Designing a minibinder against a bacterial DUF3127 domain-containing protein

The target is a bacterial DUF3127 domain-containing protein, taken here as this sequence: MAFEISGVLHKIFDIEKKTDTFQTREFVIKTEETYPQFVKFQAVQDRCNIIDGYNEGDKIKVSFDLRGREWQDKYFTNLNAWKVERAGAQQSQEVDTPPFNQNPFSDEPSSPDGGLPEDFDDLPF

The starting minibinder is: SNYHIPDETMEIIVTLALLVADNYRRDGGKDEKKAIAMIEKYIAEIVTDEQRIEAVDFLRRVLND

Predicted structure:
């Protein structure tokens, strides 16, 4: 079953070689909603490289399959990522309202870009 | 009786199930012997001989789903 979700790339783990010929890689996004969610994805084999062009803090869209298995009364759920692309560029092109920094309607900038600590993304919730 | 497979090992085998099932079904589900050989190859590096029967049984069930 194929799904898409967007968020801020939060954590990239190293490639883990399970065997000489079988490898996986995990990464986590932080969703951009009132109560953010940390969503872990797994890529397998040659798909381990789909995250290579991205850095923590990037806004991305992840395409994935929802996979689940039952074994010995245990349940294993994985979000198997197969595509990553940049998010936000389409949102900027399709927004009926301009981004805040392009809206001169207010003389009072209420959300200065440099007002937050640089390690804000590392804060626990 | 079945031998205990640690949860970490079960997670690896479940991830393998996705790879094996995708390859088998991409081939139209017509070459079960190839799929079983792939299972045996991957499992040999993941489980002990004592765990192998249970792990292979699970992966065979995945092929039949």
């Amino acid at each position: 079953m194929a799904f898409e979700i967007s968020g801020v790339l939060h954590k990239i783990f190293d490639i883990e070689k399970k065997t000489d010929t079988f490898q996986t890689r995990e990464f986590v996004i932080k969703t951009e909603e009132t109560y953010p969610q940390f969503v872990k994805f797994q890529a397998v084999q040659d798909r381990c490289n789909i995250i290579d062009g991205y850095n923590e803090g990037d806004k991305i869209k992840v395409s994935f399959d929802l996979r689940g298995r039952e074994w010995q009364d245990k349940y294993f759920t994985n979000l198997n990522a197969w595509k990553v692309e940049r998010a936000g560029a389409q949102q900027s092109q399709e927004v009926d309202t301009p981004p805040f920094n392009q809206n001169p309607f207010s003389d009072e900038p209420s959300s200065p870009d440099g007002g937050l600590p640089e390690d804000f993304d590392d804060l626990p919730f | 009786s079945n031998y205990h497979i640690p949860d970490e090992t079960m997670e690896i085998i479940v991830t393998l199930a996705l790879l094996v099932a995708d390859n088998y079904r991409r081939d139209g589900g017509k070459d079960e012997k190839k799929a079983i050989a792939m299972i045996e190859k991957y499992i040999a590096e993941i489980v002990t001989d004592e765990q192998r029967i249970e792990a292979v049984d699970f992966l065979r069930r995945v092929l039949n789903d």

All structures here are computer models, and every effect on binding is predicted from them rather than measured.

Problem: Binder Val14 rests on target Arg69 and Phe76, and binder Glu45 hydrogen-bonds to target Thr19 and the Asp20 backbone. What does Val14Tyr/Glu45Leu do?

Solution: It is predicted to be strongly deleterious, and the start remains the working design. No reliable binding arrangement emerges. Tyrosine may be too bulky, and leucine's side chain cannot hydrogen-bond.

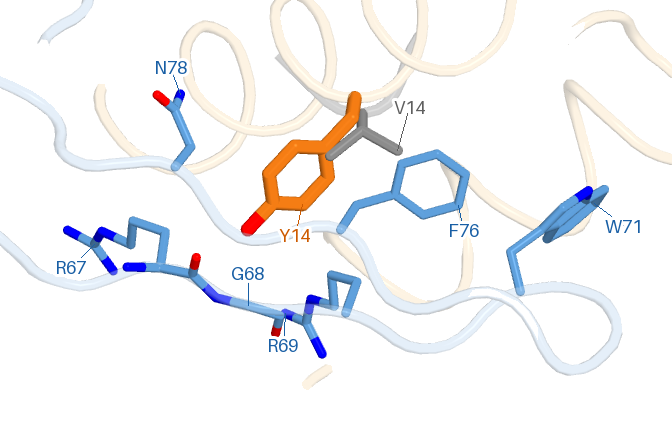
Val14Tyr near target Arg69 and Phe76, with the old side chain gray, the new one orange and target residues blue. The close-ups each come from a single predicted structure, whose polar contacts are dashed; the description keeps to bonds found in a majority of the models.

Problem: Binder Ile13 touches target Trp71, and binder Val62 meets target Arg69. How does Ile13Gly/Val62Glu fare?

Solution: The pair is predicted to be very harmful, leaving the binder's placement uncertain. Glutamate could attract arginine, but glycine removes a hydrophobic side chain and may loosen the first helix.

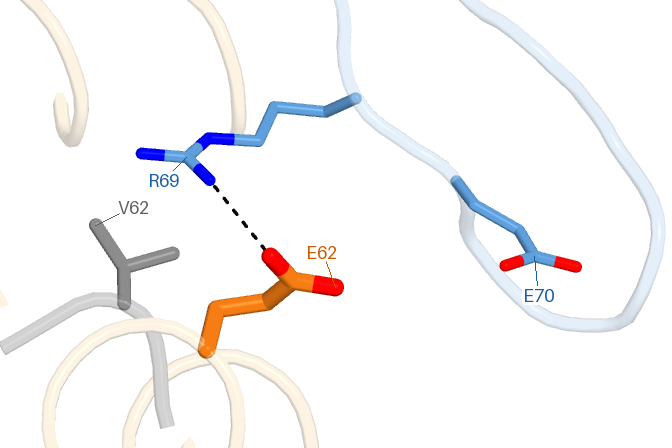
Val62Glu beside target Arg69 and Glu70.

Problem: Binder Met10 lies against target Trp71, Gln72, Lys74 and Phe76, and binder loop residue Ile46 against target Thr19. What about Met10Phe/Ile46Trp?

Solution: This round is predicted to be highly deleterious, with no convincing complex. Either ring might fit poorly where an aliphatic chain sat.

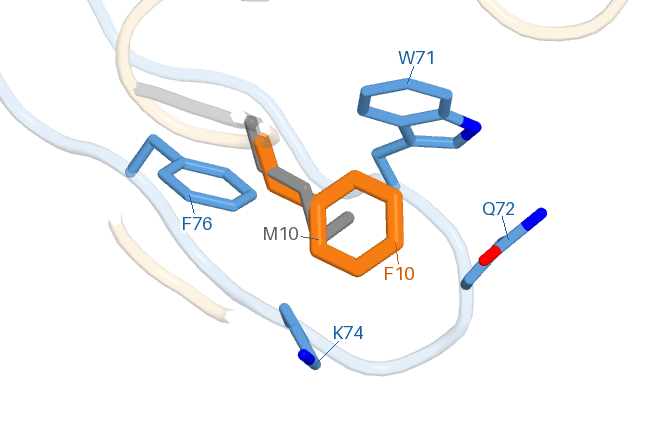
Met10Phe among target Trp71, Gln72, Lys74 and Phe76.

Problem: Met10Gln/Phe58Met replaces the same methionine and a third-helix ring that contacts target Arg69 and Trp71. What follows?

Solution: The changes are predicted to be harmful. The binder cannot be placed reliably, perhaps because both weaken the nonpolar cover over target Trp71.

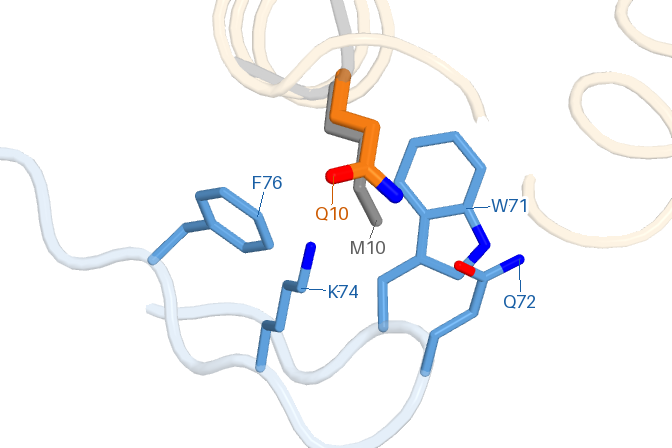
Met10Gln overlaid on the earlier complex, near target Trp71 and Phe76.

Problem: Binder Glu45 hydrogen-bonds from its loop to the target, yet sits near the like charge of target Asp20. What comes of shortening it with Glu45Asp?

Solution: Predicted to be strongly beneficial, this becomes the working design. Aspartate keeps the backbone bond and charge proximity to target Asp20 and now nestles against it. The binder shifts, its Tyr42 gaining a backbone hydrogen bond to target Thr19 as position 45 loses its bond there. The shorter chain probably seats the loop better.

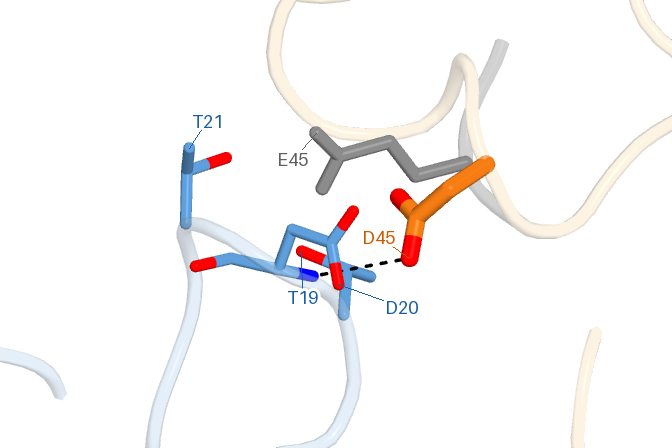
Glu45Asp beside target Thr19, Asp20 and Thr21.

Problem: Besides that backbone bond, Tyr42 in the binder's second helix touches target Thr21. How does Tyr42Arg compare?

Solution: It is predicted to be neutral and is not kept. Arginine preserves both contacts and reaches target Phe125, suggesting that the ring is dispensable.

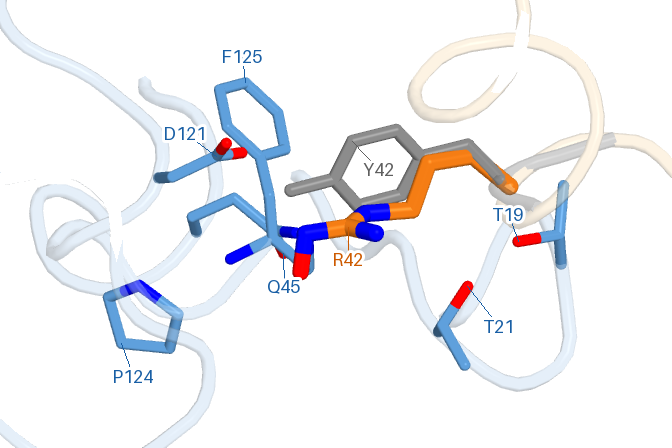
Tyr42Arg in overlay, with target Thr19, Thr21 and Phe125.

Problem: Binder Leu16 leans on target Phe22. What happens when it and the same tyrosine change together in Leu16Met/Tyr42Trp?

Solution: The result is predicted to be very harmful, and no dependable arrangement appears. Tryptophan's bulk or methionine's flexibility could be responsible.

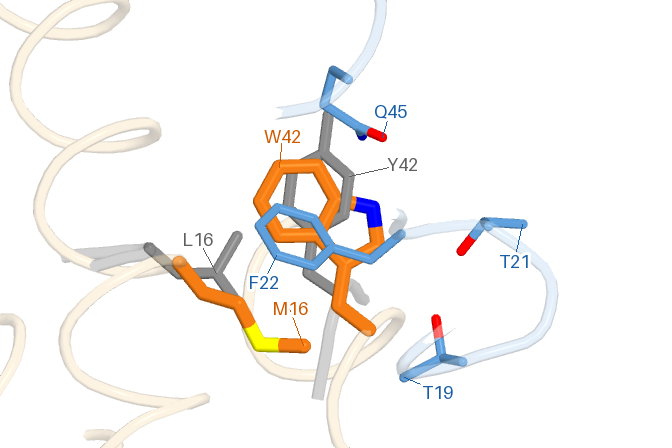
Leu16Met/Tyr42Trp near target Thr19, Thr21 and Phe22.

Problem: Binder Leu18 lies along target Arg67 and Arg69, while binder Glu54 only grazes target Trp71 and Gln72. Where does Leu18Phe/Glu54Ala land?

Solution: It is predicted to be deleterious. Phenylalanine adds contact with target Gly68, and alanine still brushes target Trp71, so the contacts leave the loss unexplained.

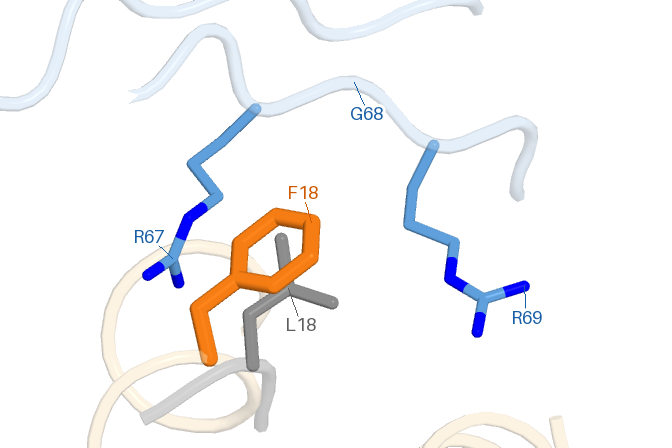
Leu18Phe beside target Arg67, Gly68 and Arg69.

Problem: Binder Ile46 still rests on target Thr19. What does a charge do here, in Ile46Lys?

Solution: Lysine is predicted to be harmful. It finds no lasting partner, and the binder moves, trading contacts at target Lys18 and Phe22 for others at Thr24 and Asn78. Isoleucine may help anchor the loop.

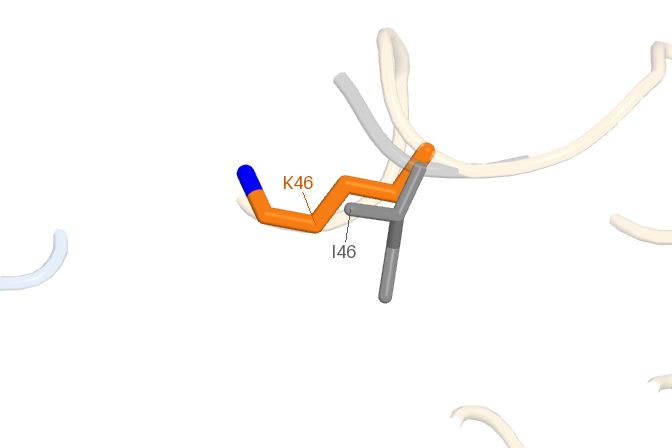
Ile46Lys in overlay, with no target residue near enough to draw.

Problem: Binder Asp45 and Ile46 together cover target Thr19 and Asp20. How do two rings fare, in Asp45Phe/Ile46Phe?

Solution: They are predicted to be deleterious. Binder Phe46 retains the threonine contact, but Phe45 loses hold of the target, and the missing hydrogen bond plausibly contributes.

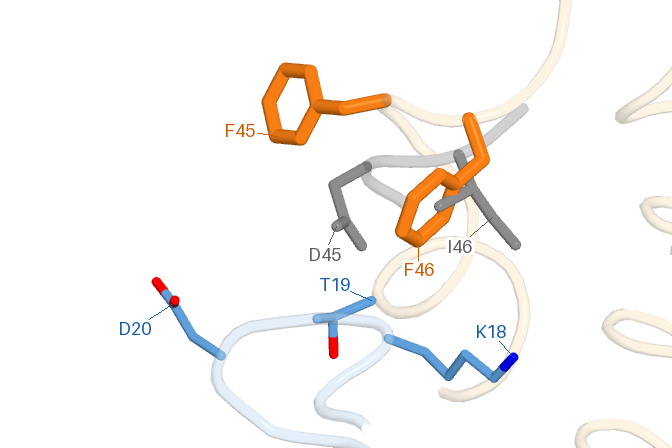
Asp45Phe/Ile46Phe near target Lys18, Thr19 and Asp20.

Problem: Binder Met10 touches target Lys74 as well as two aromatic rings, and binder Lys41 skims target Thr21. What is the effect of Met10Glu/Lys41Asp?

Solution: This pair is predicted to be severely deleterious and yields no trustworthy complex. Placing a carboxylate against the rings may cost more than the nearby lysine repays.

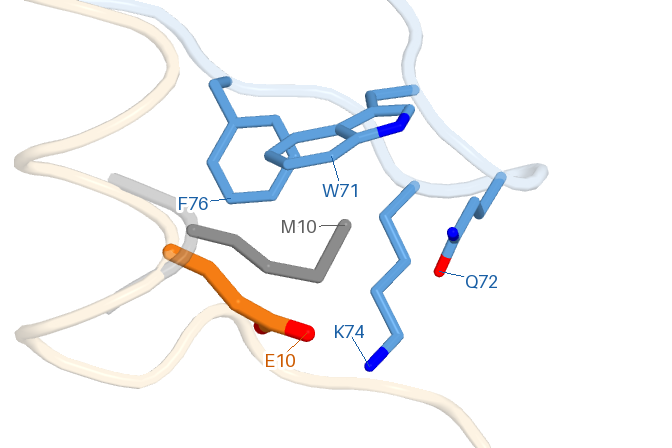
Met10Glu overlaid on the earlier complex, with target Trp71, Lys74 and Phe76.

Problem: What if Ile46His puts a polar ring where the binder's isoleucine meets target Thr19?

Solution: Histidine is predicted to be very harmful, with no settled placement for the binder. As with lysine, the result suggests that this spot prefers an aliphatic, nonpolar side chain.

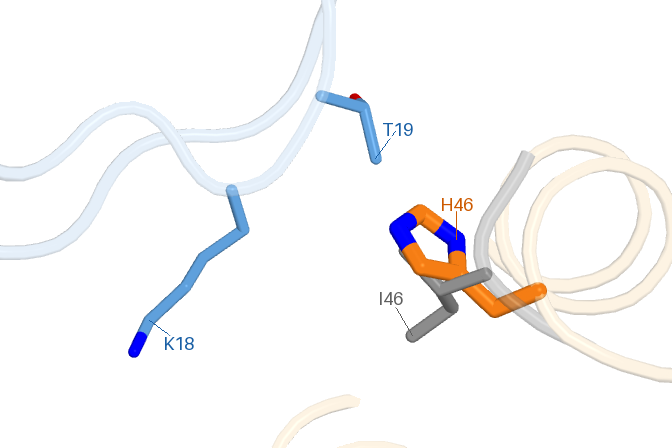
Ile46His beside target Lys18 and Thr19.

Problem: In the binder's first helix, Leu18 contacts target Arg67 and Arg69, and its neighbour Leu19 contacts target Phe22 and Val44. What does Leu18Asn/Leu19Tyr bring?

Solution: The pair is predicted to be helpful and joins the working design. Asparagine hydrogen-bonds to target Arg69, while tyrosine keeps leucine's partners and adds target Gln45. The binder shifts, and its Glu54 bonds to target Trp71. Either change may suit this partly polar surface.

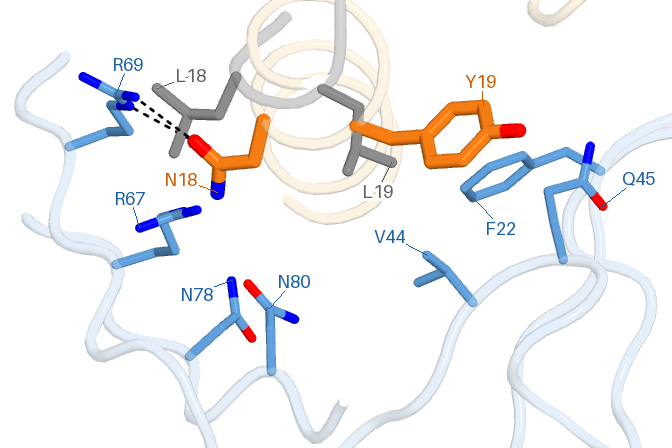
Leu18Asn/Leu19Tyr with target Phe22, Val44, Gln45, Arg67 and Arg69.

Problem: Tyr19Leu/Val62Trp removes that tyrosine and enlarges the binder's third-helix contact with target Arg69. How does it compare?

Solution: It is predicted to be harmful. Leucine touches only target Val44, and tryptophan gains no new partner. Losing tyrosine's wider reach is a likely cause, though not an isolated one.

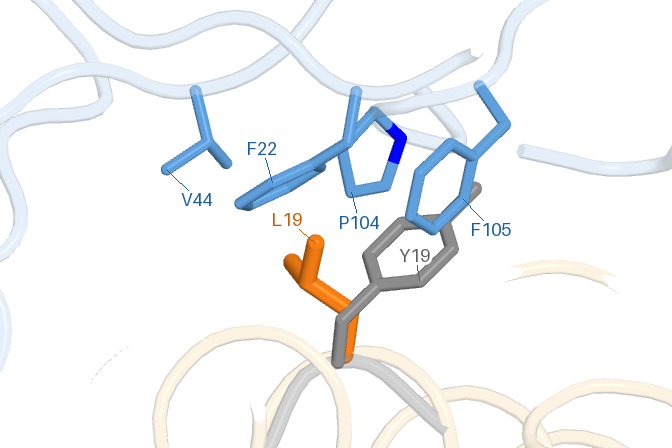
Tyr19Leu in overlay, near target Phe22 and Val44.

Problem: Binder Val14 sits against target Arg69 and Phe76. What happens with a smaller, polar residue, in Val14Ser?

Solution: The change is predicted to be harmless but no gain, so valine stays. Serine keeps both contacts, suggesting that a small side chain suffices.

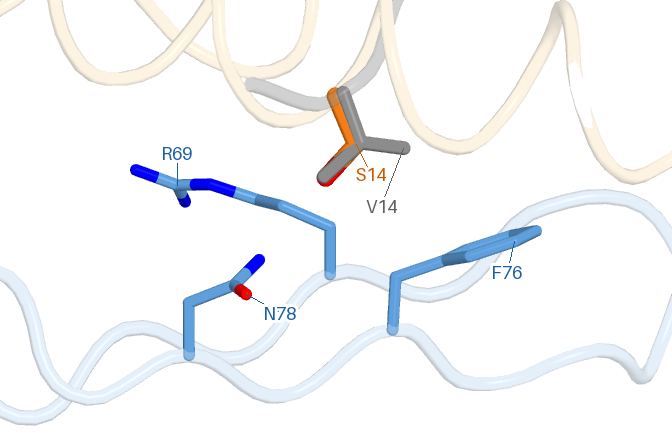
Val14Ser beside target Arg69, Phe76 and Asn78.

Problem: Val14Phe/Asn18Gln enlarges both that valine and the binder asparagine bonded to target Arg69. What results?

Solution: Together they are predicted to be strongly deleterious. Phenylalanine spreads onto target Arg67, Gly68 and Asn78, while glutamine bonds to target Arg67 instead of Arg69. The extra contact may reflect crowding, or the lost bond may matter.

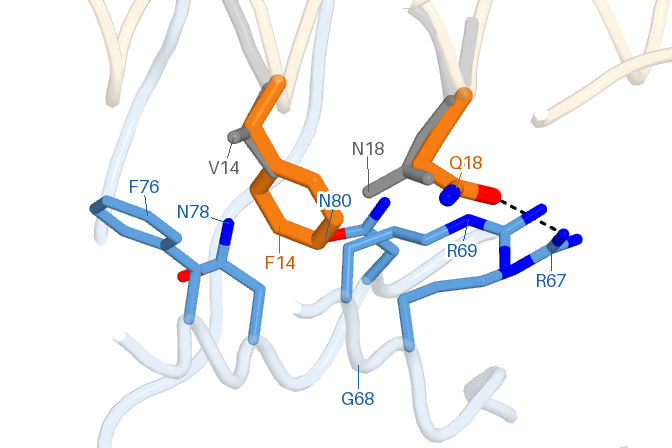
Val14Phe/Asn18Gln among target Arg67, Arg69, Phe76 and Asn78.

Problem: Binder Leu16 touches target Phe22, and third-helix binder Glu54 hydrogen-bonds to target Trp71. What does Leu16Ile/Glu54Val do?

Solution: This round is predicted to be highly beneficial, and both changes are kept. Isoleucine stays on target Phe22, while valine gives up the bond and scarcely reaches target Trp71. These contacts do not explain the gain, and neither change can be credited alone.

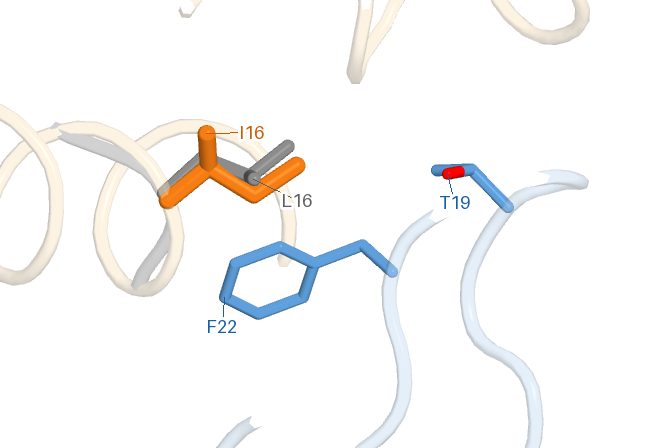
Leu16Ile beside target Thr19 and Phe22.

The best design overall carries Leu16Ile/Leu18Asn/Leu19Tyr/Glu45Asp/Glu54Val and is predicted to bind far better than the start, with a confidently modelled interface: SNYHIPDETMEIIVTIANYVADNYRRDGGKDEKKAIAMIEKYIADIVTDEQRIVAVDFLRRVLND

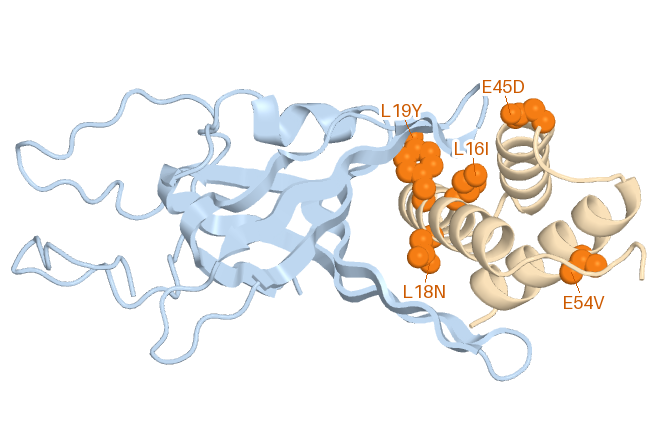
The final complex, with the target pale blue, the binder pale orange and side chains that differ from the start as orange spheres.

The predictions favor a first helix that covers the target's aromatic residues: binder Met10 on target Trp71 and Phe76, a small valine or serine at 14 on target Phe76, and binder Ile16 and Tyr19 on target Phe22. Target Arg67 and Arg69 take polar partners, a salt bridge from binder Asp22 and a hydrogen bond from binder Asn18 respectively, with binder Phe58 and Val62 lying against the latter arginine. At target Thr19 and Asp20, the favored binder loop pairs a short aspartate at 45 with isoleucine at 46. Binder position 42 accepts tyrosine or arginine, and 54 needs no hydrogen bond to the target.

The predictions argue most directly against lysine or histidine at binder position 46. Less certainly, because the changes come in pairs, they also disfavor aromatic rings at 14, hydrophobic residues at 45 and replacing the methionine at 10.